The target is a DUF3783 domain-containing protein from Ruminococcus.

Target sequence: MKARLSAPVPKLAVGVNVLPEKAAAVEEAMSDVGGKYTAAVNDCGADSVGYVCGLPGYTENESRTEVTEELLIFSGLDGRELNKAVTILRSKGCDIPLKAMVTPHNRDWTVSALAGELAREHEYMTSRGKRDGNG

Starting binder sequence: MEKVDKEYFFKKLGESPDDDHFPLIDRIIEELRELAEETGIDIEEVVDKAVEALREYREKNGDEYISMSLFRAFISNYLQ

Predicted structure:
Amino acid sequence: MKARLSAPVPKLAVGVNVLPEKAAAVEEAMSDVGGKYTAAVNDCGADSVGYVCGLPGYTENESRTEVTEELLIFSGLDGRELNKAVTILRSKGCDIPLKAMVTPHNRDWTVSALAGELAREHEYMTSRGKRDGNG
Amino acid sequence: MEKVDKEYFFKKLGESPDDDHFPLIDRIIEELRELAEETGIDIEEVVDKAVEALREYREKNGDEYISMSLFRAFISNYLQ
Repeated sequence: MKARLSAPVPKLAVGVNVLPEKAAAVEEAMSDVGGKYTAAVNDCGADSVGYVCGLPGYTENESRTEVTEELLIFSGLDGRELNKAVTILRSKGCDIPLKAMVTPHNRDWTVSALAGELAREHEYMTSRGKRDGNG
Repeated sequence: MEKVDKEYFFKKLGESPDDDHFPLIDRIIEELRELAEETGIDIEEVVDKAVEALREYREKNGDEYISMSLFRAFISNYLQ
């Protein structure tokens, strides 16, 4: 039973360091699935993932910490909606490798911690077939 | 019904199970086991749906990197 007393999680994509042309593509993809796009300030690194995604119970951090990675965080989508949004982004040539979905685990993390985790995952996954022992 | 491991997972995707440089592969299996506990769904079914979800993802998006949290969201939708 959804939308009873507690508000459902809004359908949202939050971008950090996403360039305007890519942001427009994300906004269109999100509109197609009934959601919205919001750009977070790039010094949101000490803010929680929950805060930048507008989840209840999170407040802004006073520390200003720069996030240097291009990052896209999805919230409130089911798997079908998420797949559709990502497919639209690809069809538009919108390449943002570091994408995440809000989870019970990561919503308490800082945005900087999430970005670092995604960057490490991306590095592991993209380097697995390119092992140059002397490169 | 087969043994649930990374070889099963990649075999259904049509990929070689010979890649042994994927510490994240072991974490994928562990994440699926946690999801099975959370949902009460059998681990074999969770892995089957995860393979189905990733296959659909790749048909539309190629071999593009997908984060663990995104992948989990895809799988959860298939476990209806």

All structures here are computed rather than measured, and each effect comes from comparing predicted interfaces.

What happens when two binder loop residues change, L to Y at position 24 and Y to F at position 65? The pair is predicted to strengthen binding and becomes the current lead. L24 lies against target E121, Y124 and M125, whereas Y24 keeps only M125. F65 gives up the tyrosine's hydrogen bond to target E121 but still nestles among P97, E121, H122 and M125. The ring seems to matter more than its hydroxyl, though neither mutation can claim the gain alone.

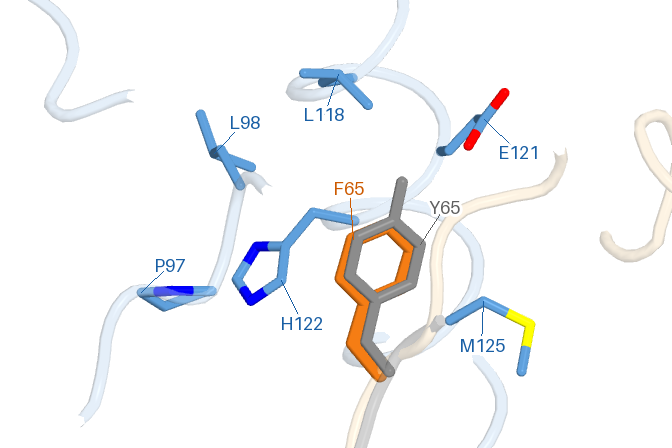
Y to F at position 65 near target P97, E121, H122 and M125, with the old side chain gray, the new one orange and target residues blue. These views use one predicted model apiece and draw its polar contacts as dashes; the description keeps to bonds found in a majority of the models.

How about R to Y at position 27, in the binder's second helix, with F to V at position 74, in its fourth? Predicted affinity is lower. R27 forms salt bridges with target E117 and E121, which an uncharged tyrosine cannot do, and Y27 merely grazes R120. Binder F74 rests on target L82 and N83, which the shorter valine hardly reaches. Either loss could be responsible.

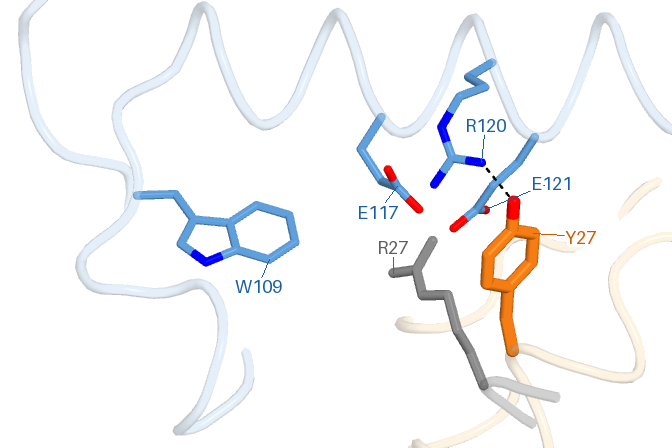
R to Y at position 27, with target E117, R120 and E121.

In those same helices, what follows from E to N at position 34 and R to Q at position 72? The result is a predicted loss. Binder E34 hydrogen-bonds to target H105, while the shorter, neutral asparagine finds no lasting partner. Position 72 only trades a faint touch on target H105 for one on T103, so the missing hydrogen bond is the likelier cause.

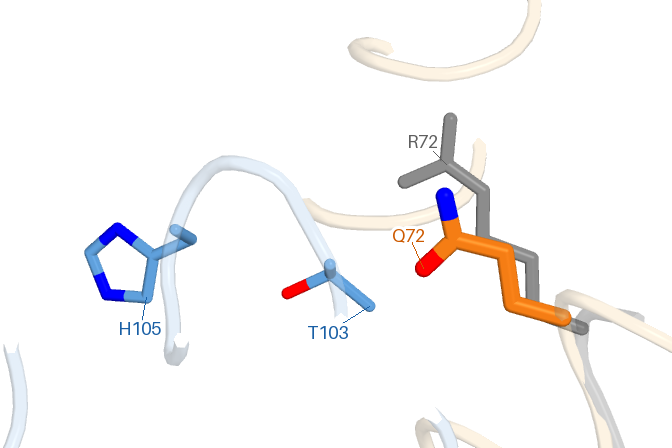
R to Q at position 72, with target T103 and H105.

Suppose we make N to W at position 61, in the third helix, and S to I at position 69, in the fourth? The design is far less likely to bind, by the model, and cannot be placed reliably. In the current lead, binder N61 hydrogen-bonds to target R90, and binder S69 to the backbone of target M101. Both replacements are bulkier and greasier, and isoleucine has no hydroxyl, so crowding or lost polar contacts may be to blame.

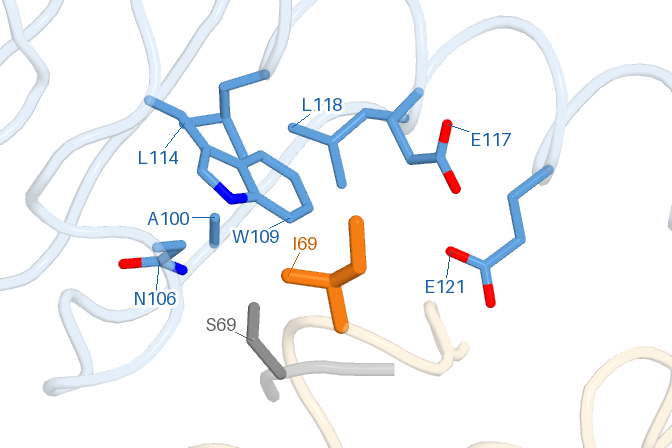
S to I at position 69, with target A100, N106, W109 and L118.

What comes of H to R at position 21, in a loop, together with R to Y at position 72? Predicted affinity is higher, and this becomes the current lead. Binder H21 has no regular partner, but the longer arginine lies against target M125, while Y72 gives up the faint touch on H105. Backbone hydrogen bonds also appear from binder D18 to target R128 and from binder K60 to target R90. The gain may reflect better seating overall.

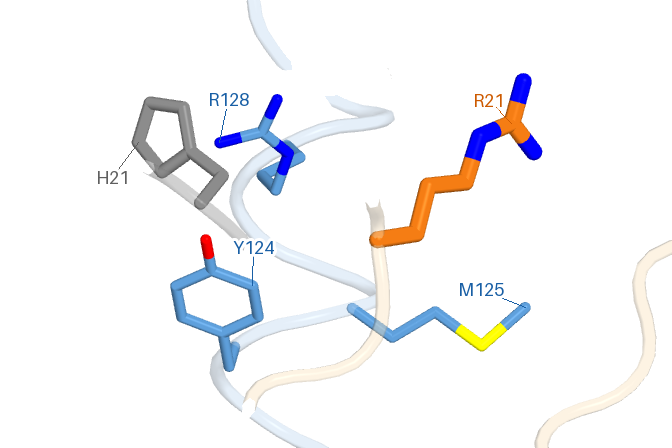
H to R at position 21 beside target Y124, M125 and R128, with the old binder overlaid on the new pose.

What if we combine P to H at position 23, R to T at position 27, S to E at position 69 and F to V at position 74? This set is predicted to be very harmful, and no dependable complex emerges. It removes the loop proline lying on target E121 and Y124, the salt bridge to E117, the serine bonded to M101 and the ring against L82 and N83. With so much disturbed, no single cause can be picked out.

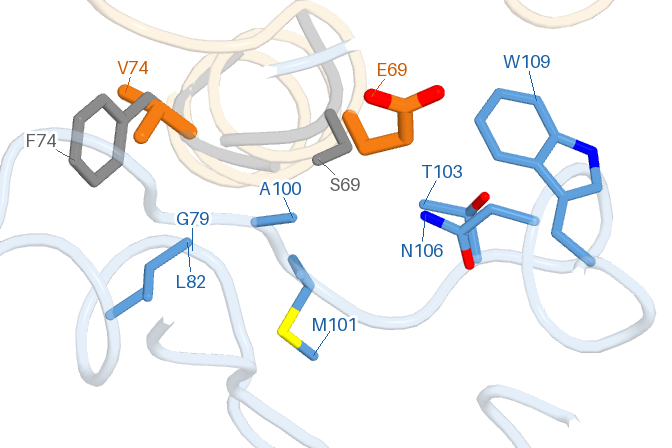
S to E at position 69 and F to V at position 74, with target G79, L82, M101 and T103.

How does the binder respond to three helix mutations, V to A at position 46, N to Q at position 61 and A to T at position 73? They bring a predicted gain and enter the current lead. Position 46 stays clear of the target. Binder N61 by now only leans on target R90, whereas Q61 adds a backbone hydrogen bond there. Binder T73 keeps alanine's contact with target M101 and also reaches L82, so modest added length may help at both sites.

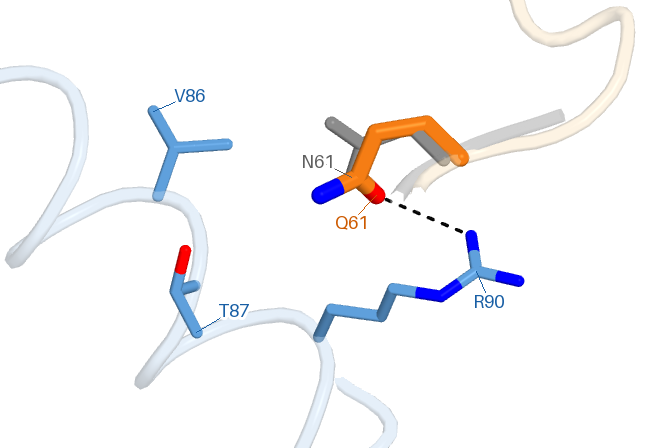
N to Q at position 61, with target V86, T87 and R90.

What about D to H at position 20, in a loop, and L to M at position 70, in the fourth helix? This round is predicted to weaken binding. Binder D20 has a backbone hydrogen bond to target R128, while H20 sits against Y124 instead. Binder L70 covers target L82, K99, A100 and M101, and methinone-for-leucine packing swaps M101 for the target's F74. The bond from binder K60 to target R90 also disappears.

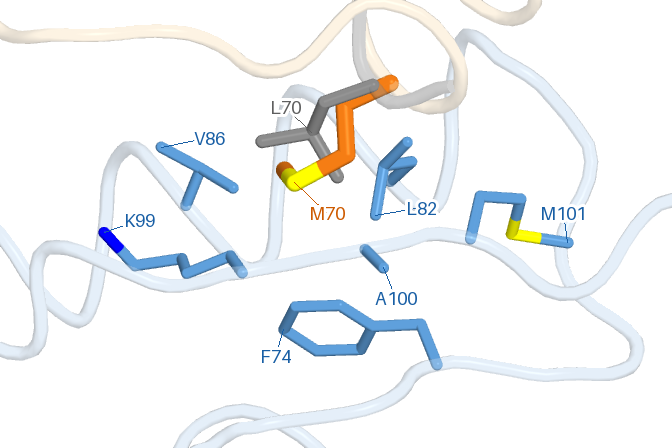
L to M at position 70, with target F74, L82, K99, A100 and M101.

And if L to M at position 70 comes with Y to F at position 57, in the third helix? The pair is predicted to be harmless but no better, so the current lead stays. Neither ring at binder position 57 holds on to the target. M70 again loses target M101, and the binder's hold on R90 loosens. This hints that H20 caused the previous loss, unless F57 is compensating here.

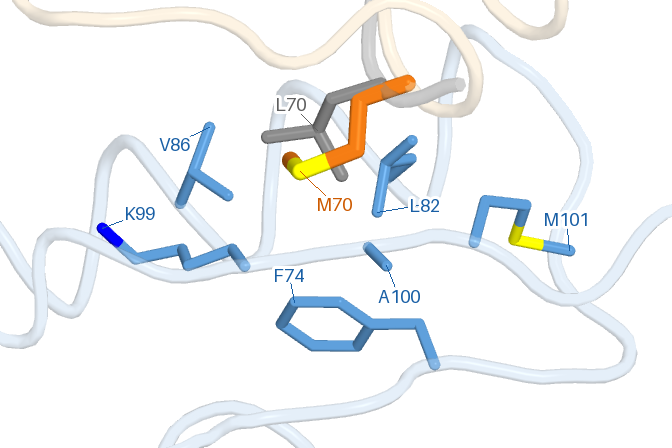
L to M at position 70, with target L82, V86, K99, A100 and M101.

What do we get from D to E at position 20, P to N at position 23 and Q to G at position 61? Predicted affinity is much lower, with no trustworthy placement. The original binder residues engage target R128, the E121 and Y124 patch, and R90, respectively. Losing proline may loosen the loop, and glycine tends to destabilize a helix, but these remain inferences.

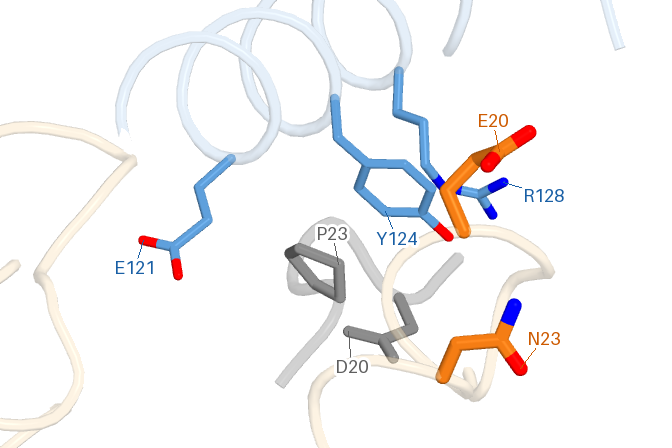
D to E at position 20 and P to N at position 23 near target E121, Y124 and R128, with the variant overlaid on the earlier pose.

Now take the loop before the fourth helix: what do E to D at position 64 and S to E at position 67 do? The predicted loss is large, and the binder's position becomes uncertain. Binder E64 forms a salt bridge with target R90, which a shorter aspartate may struggle to reach. Binder S67 hydrogen-bonds to the backbone of target K99, where glutamate would bring extra bulk and a charge near E121.

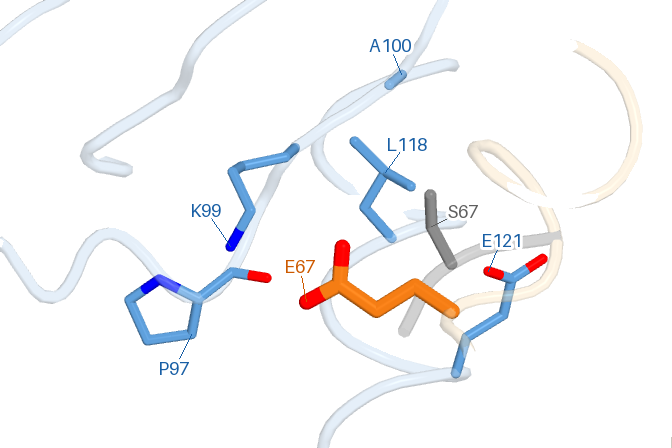
S to E at position 67, with target P97, K99, A100 and E121.

Where do Q to K at position 61 and L to F at position 70 take us? They are predicted to weaken binding greatly, and the binder docks differently. K61 loses glutamine's hold on target R90, perhaps through repulsion between positive charges. F70 leaves leucine's site on the target's K99 to M101 strand for E121 and M125, so the ring may be too large for that site.

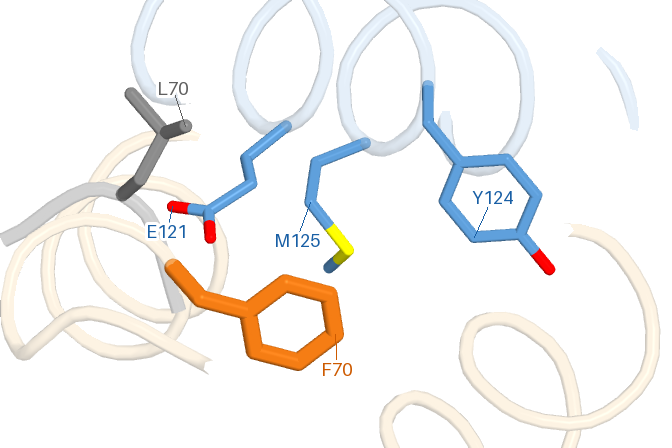
L to F at position 70 near target E121, Y124 and M125, with the old binder overlaid on the new pose.

What is the effect of Y to F at position 57, I to L at position 66, N to T at position 77 and Y to K at position 78? Together they are predicted to be helpful, giving a new current lead. In the fourth helix, T77 keeps asparagine's contact with target G79 and adds a hydrogen bond to its backbone, while position 78 stays unengaged. F57 now brushes target N83, and loop residue 66 still just skims M125. Binder Q61 trades its backbone bond to target R90 for bonds to N83 and contact with V86, while binder L70 loses L82. The new hydrogen bonds plausibly explain the gain, though no mutation is isolated.

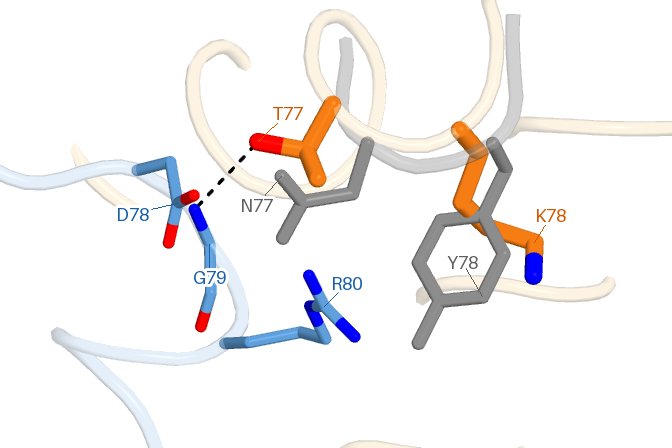
N to T at position 77 and Y to K at position 78 near target D78, G79 and R80, with the old binder overlaid on the new pose.

How do R to K at position 27 and M to I at position 68, at the start of the fourth helix, fare? By the model, the design is much less likely to bind. Locally little seems amiss: K27 keeps the salt bridge to target E117, and I68 keeps the backbone bond to E121 and presses against it. Yet binder D18, R21 and P23 lose target R128, M125 and E121, respectively, suggesting that their loop is displaced.

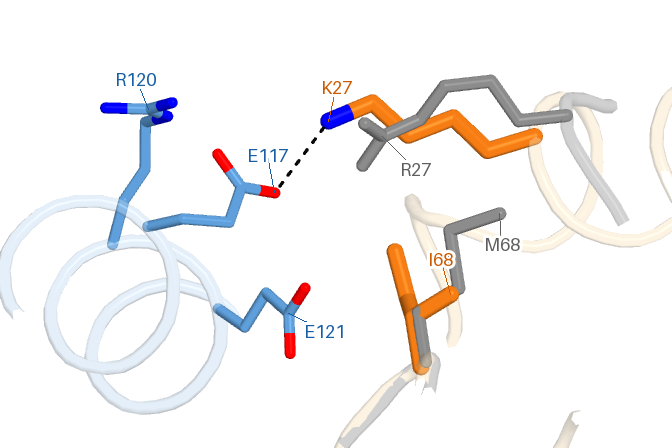
R to K at position 27 and M to I at position 68, with target E117, R120 and E121.

What if D to H at position 20 joins R to K at position 27 and M to I at position 68? This is a predicted loss against the current lead, though a smaller one. Binder H20 trades the bond to target R128 for contact with S127 and K130, and binder Y24 settles against Y124 and M125, perhaps offsetting some damage. Binder D18 and P23 again lose their holds on R128 and E121.

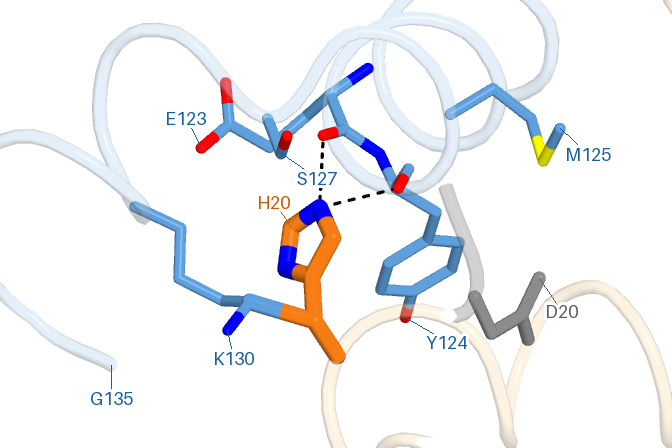
D to H at position 20 near target Y124, S127 and K130, with the old binder overlaid on the new pose.

And D to H at position 20 with only M to I at position 68? Predicted affinity falls sharply. Binder H20 loses target R128 and only skims Y124, S127 and G129, and the same D18 and P23 contacts vanish. All three designs with I68 share those losses, so its branched side chain may disturb the fit around target E121, although it is never tried alone.

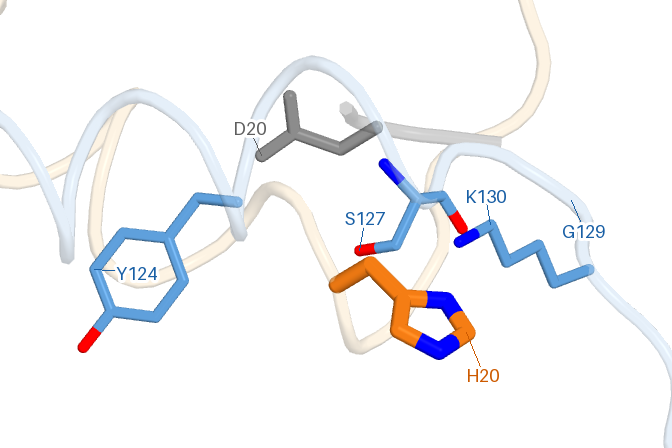
D to H at position 20 near target Y124, S127 and G129, with the old binder overlaid on the new pose.

What results from G to Q at position 62, F to Y at position 65, S to A at position 67 and L to E at position 70? The combination is predicted to be severely harmful, leaving no credible arrangement. Binder loop residue G62 has no stable partner, and tyrosine at 65 is accommodated in the starting design. The likelier culprits are alanine, which cannot make serine's bond to target K99, and glutamate, which puts a charge in leucine's nonpolar site.

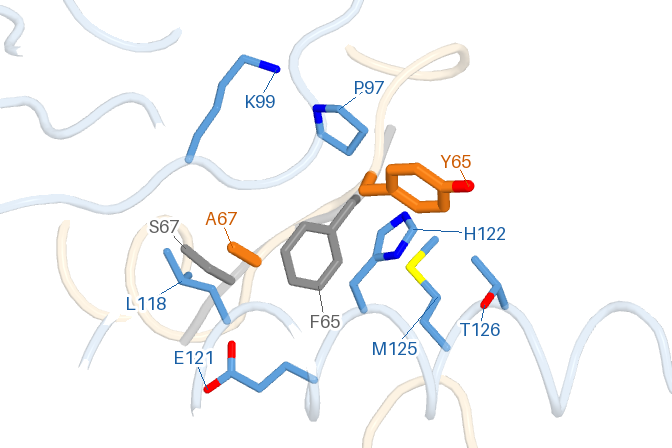
F to Y at position 65 and S to A at position 67 near target P97, K99, E121 and H122, with the variant overlaid on the earlier pose.

What happens with E to V at position 15, in a loop, alongside L to M at position 70? The model predicts much weaker binding. Position 15 has no lasting target contact either way, and binder M70 exchanges target M101 for L82. Binder D18 and D20 both lose target R128, and binder P23 loses E121. Since methionine appears tolerable earlier, valine may be reshaping the loop, but the direct contacts do not explain the size of the loss.

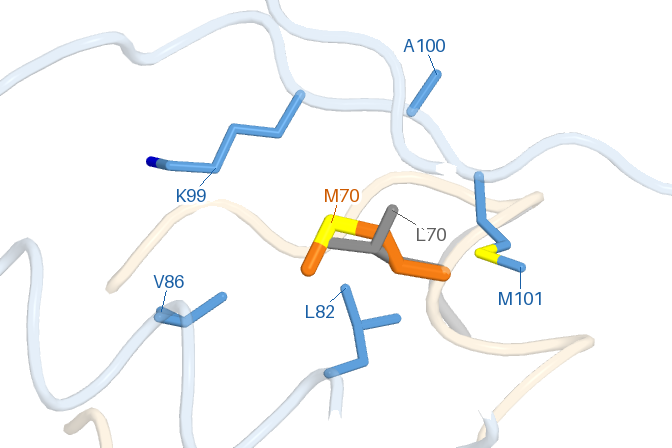
L to M at position 70, with target L82, K99, A100 and M101.

The best design overall carries the mutations of rounds 1, 5, 7 and 13. Its interface is modelled with confidence, and its predicted affinity is far higher than the starting binder's.

Final binder sequence: MEKVDKEYFFKKLGESPDDDRFPYIDRIIEELRELAEETGIDIEEAVDKAVEALREFREKQGDEFLSMSLFYTFISTKLQ

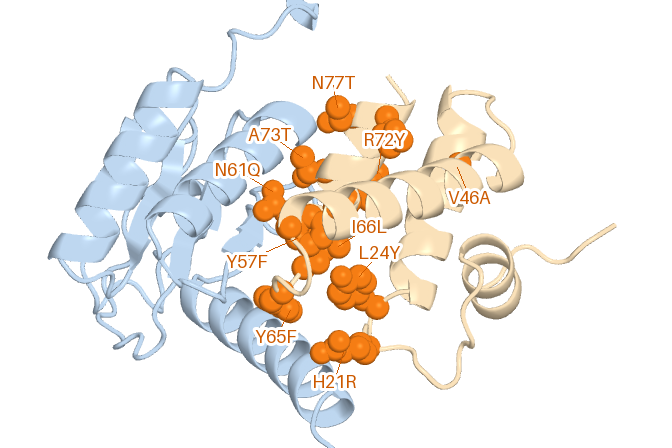
The whole final complex, with the target pale blue, the binder pale orange and side chains that differ from the start as orange spheres.

So what does this target want? Along its K99 to M101 strand, the predictions favor small hydrogen-bonding serines at binder positions 67 and 69, with leucine at 70. Against the target helix running from G79 to R90, they favor glutamine at binder position 61, threonines at 73 and 77, and phenylalanine at 74, with glutamate at 64 near target R90 and K99. On the helix bearing target E117 to R128, they favor phenylalanine at binder position 65, methionine at 68, arginine at 27 to pair with E117, and a loop whose D18, D20, R21 and P23 hold target R128, M125, E121 and Y124.

The predictions disfavor designs with bulk or charge at binder positions 67 and 69, a ring or an acid at 70, isoleucine at 68, or changes that pull the loop away from target R128. Because every round combines mutations, each preference is an inference about a position and its surroundings.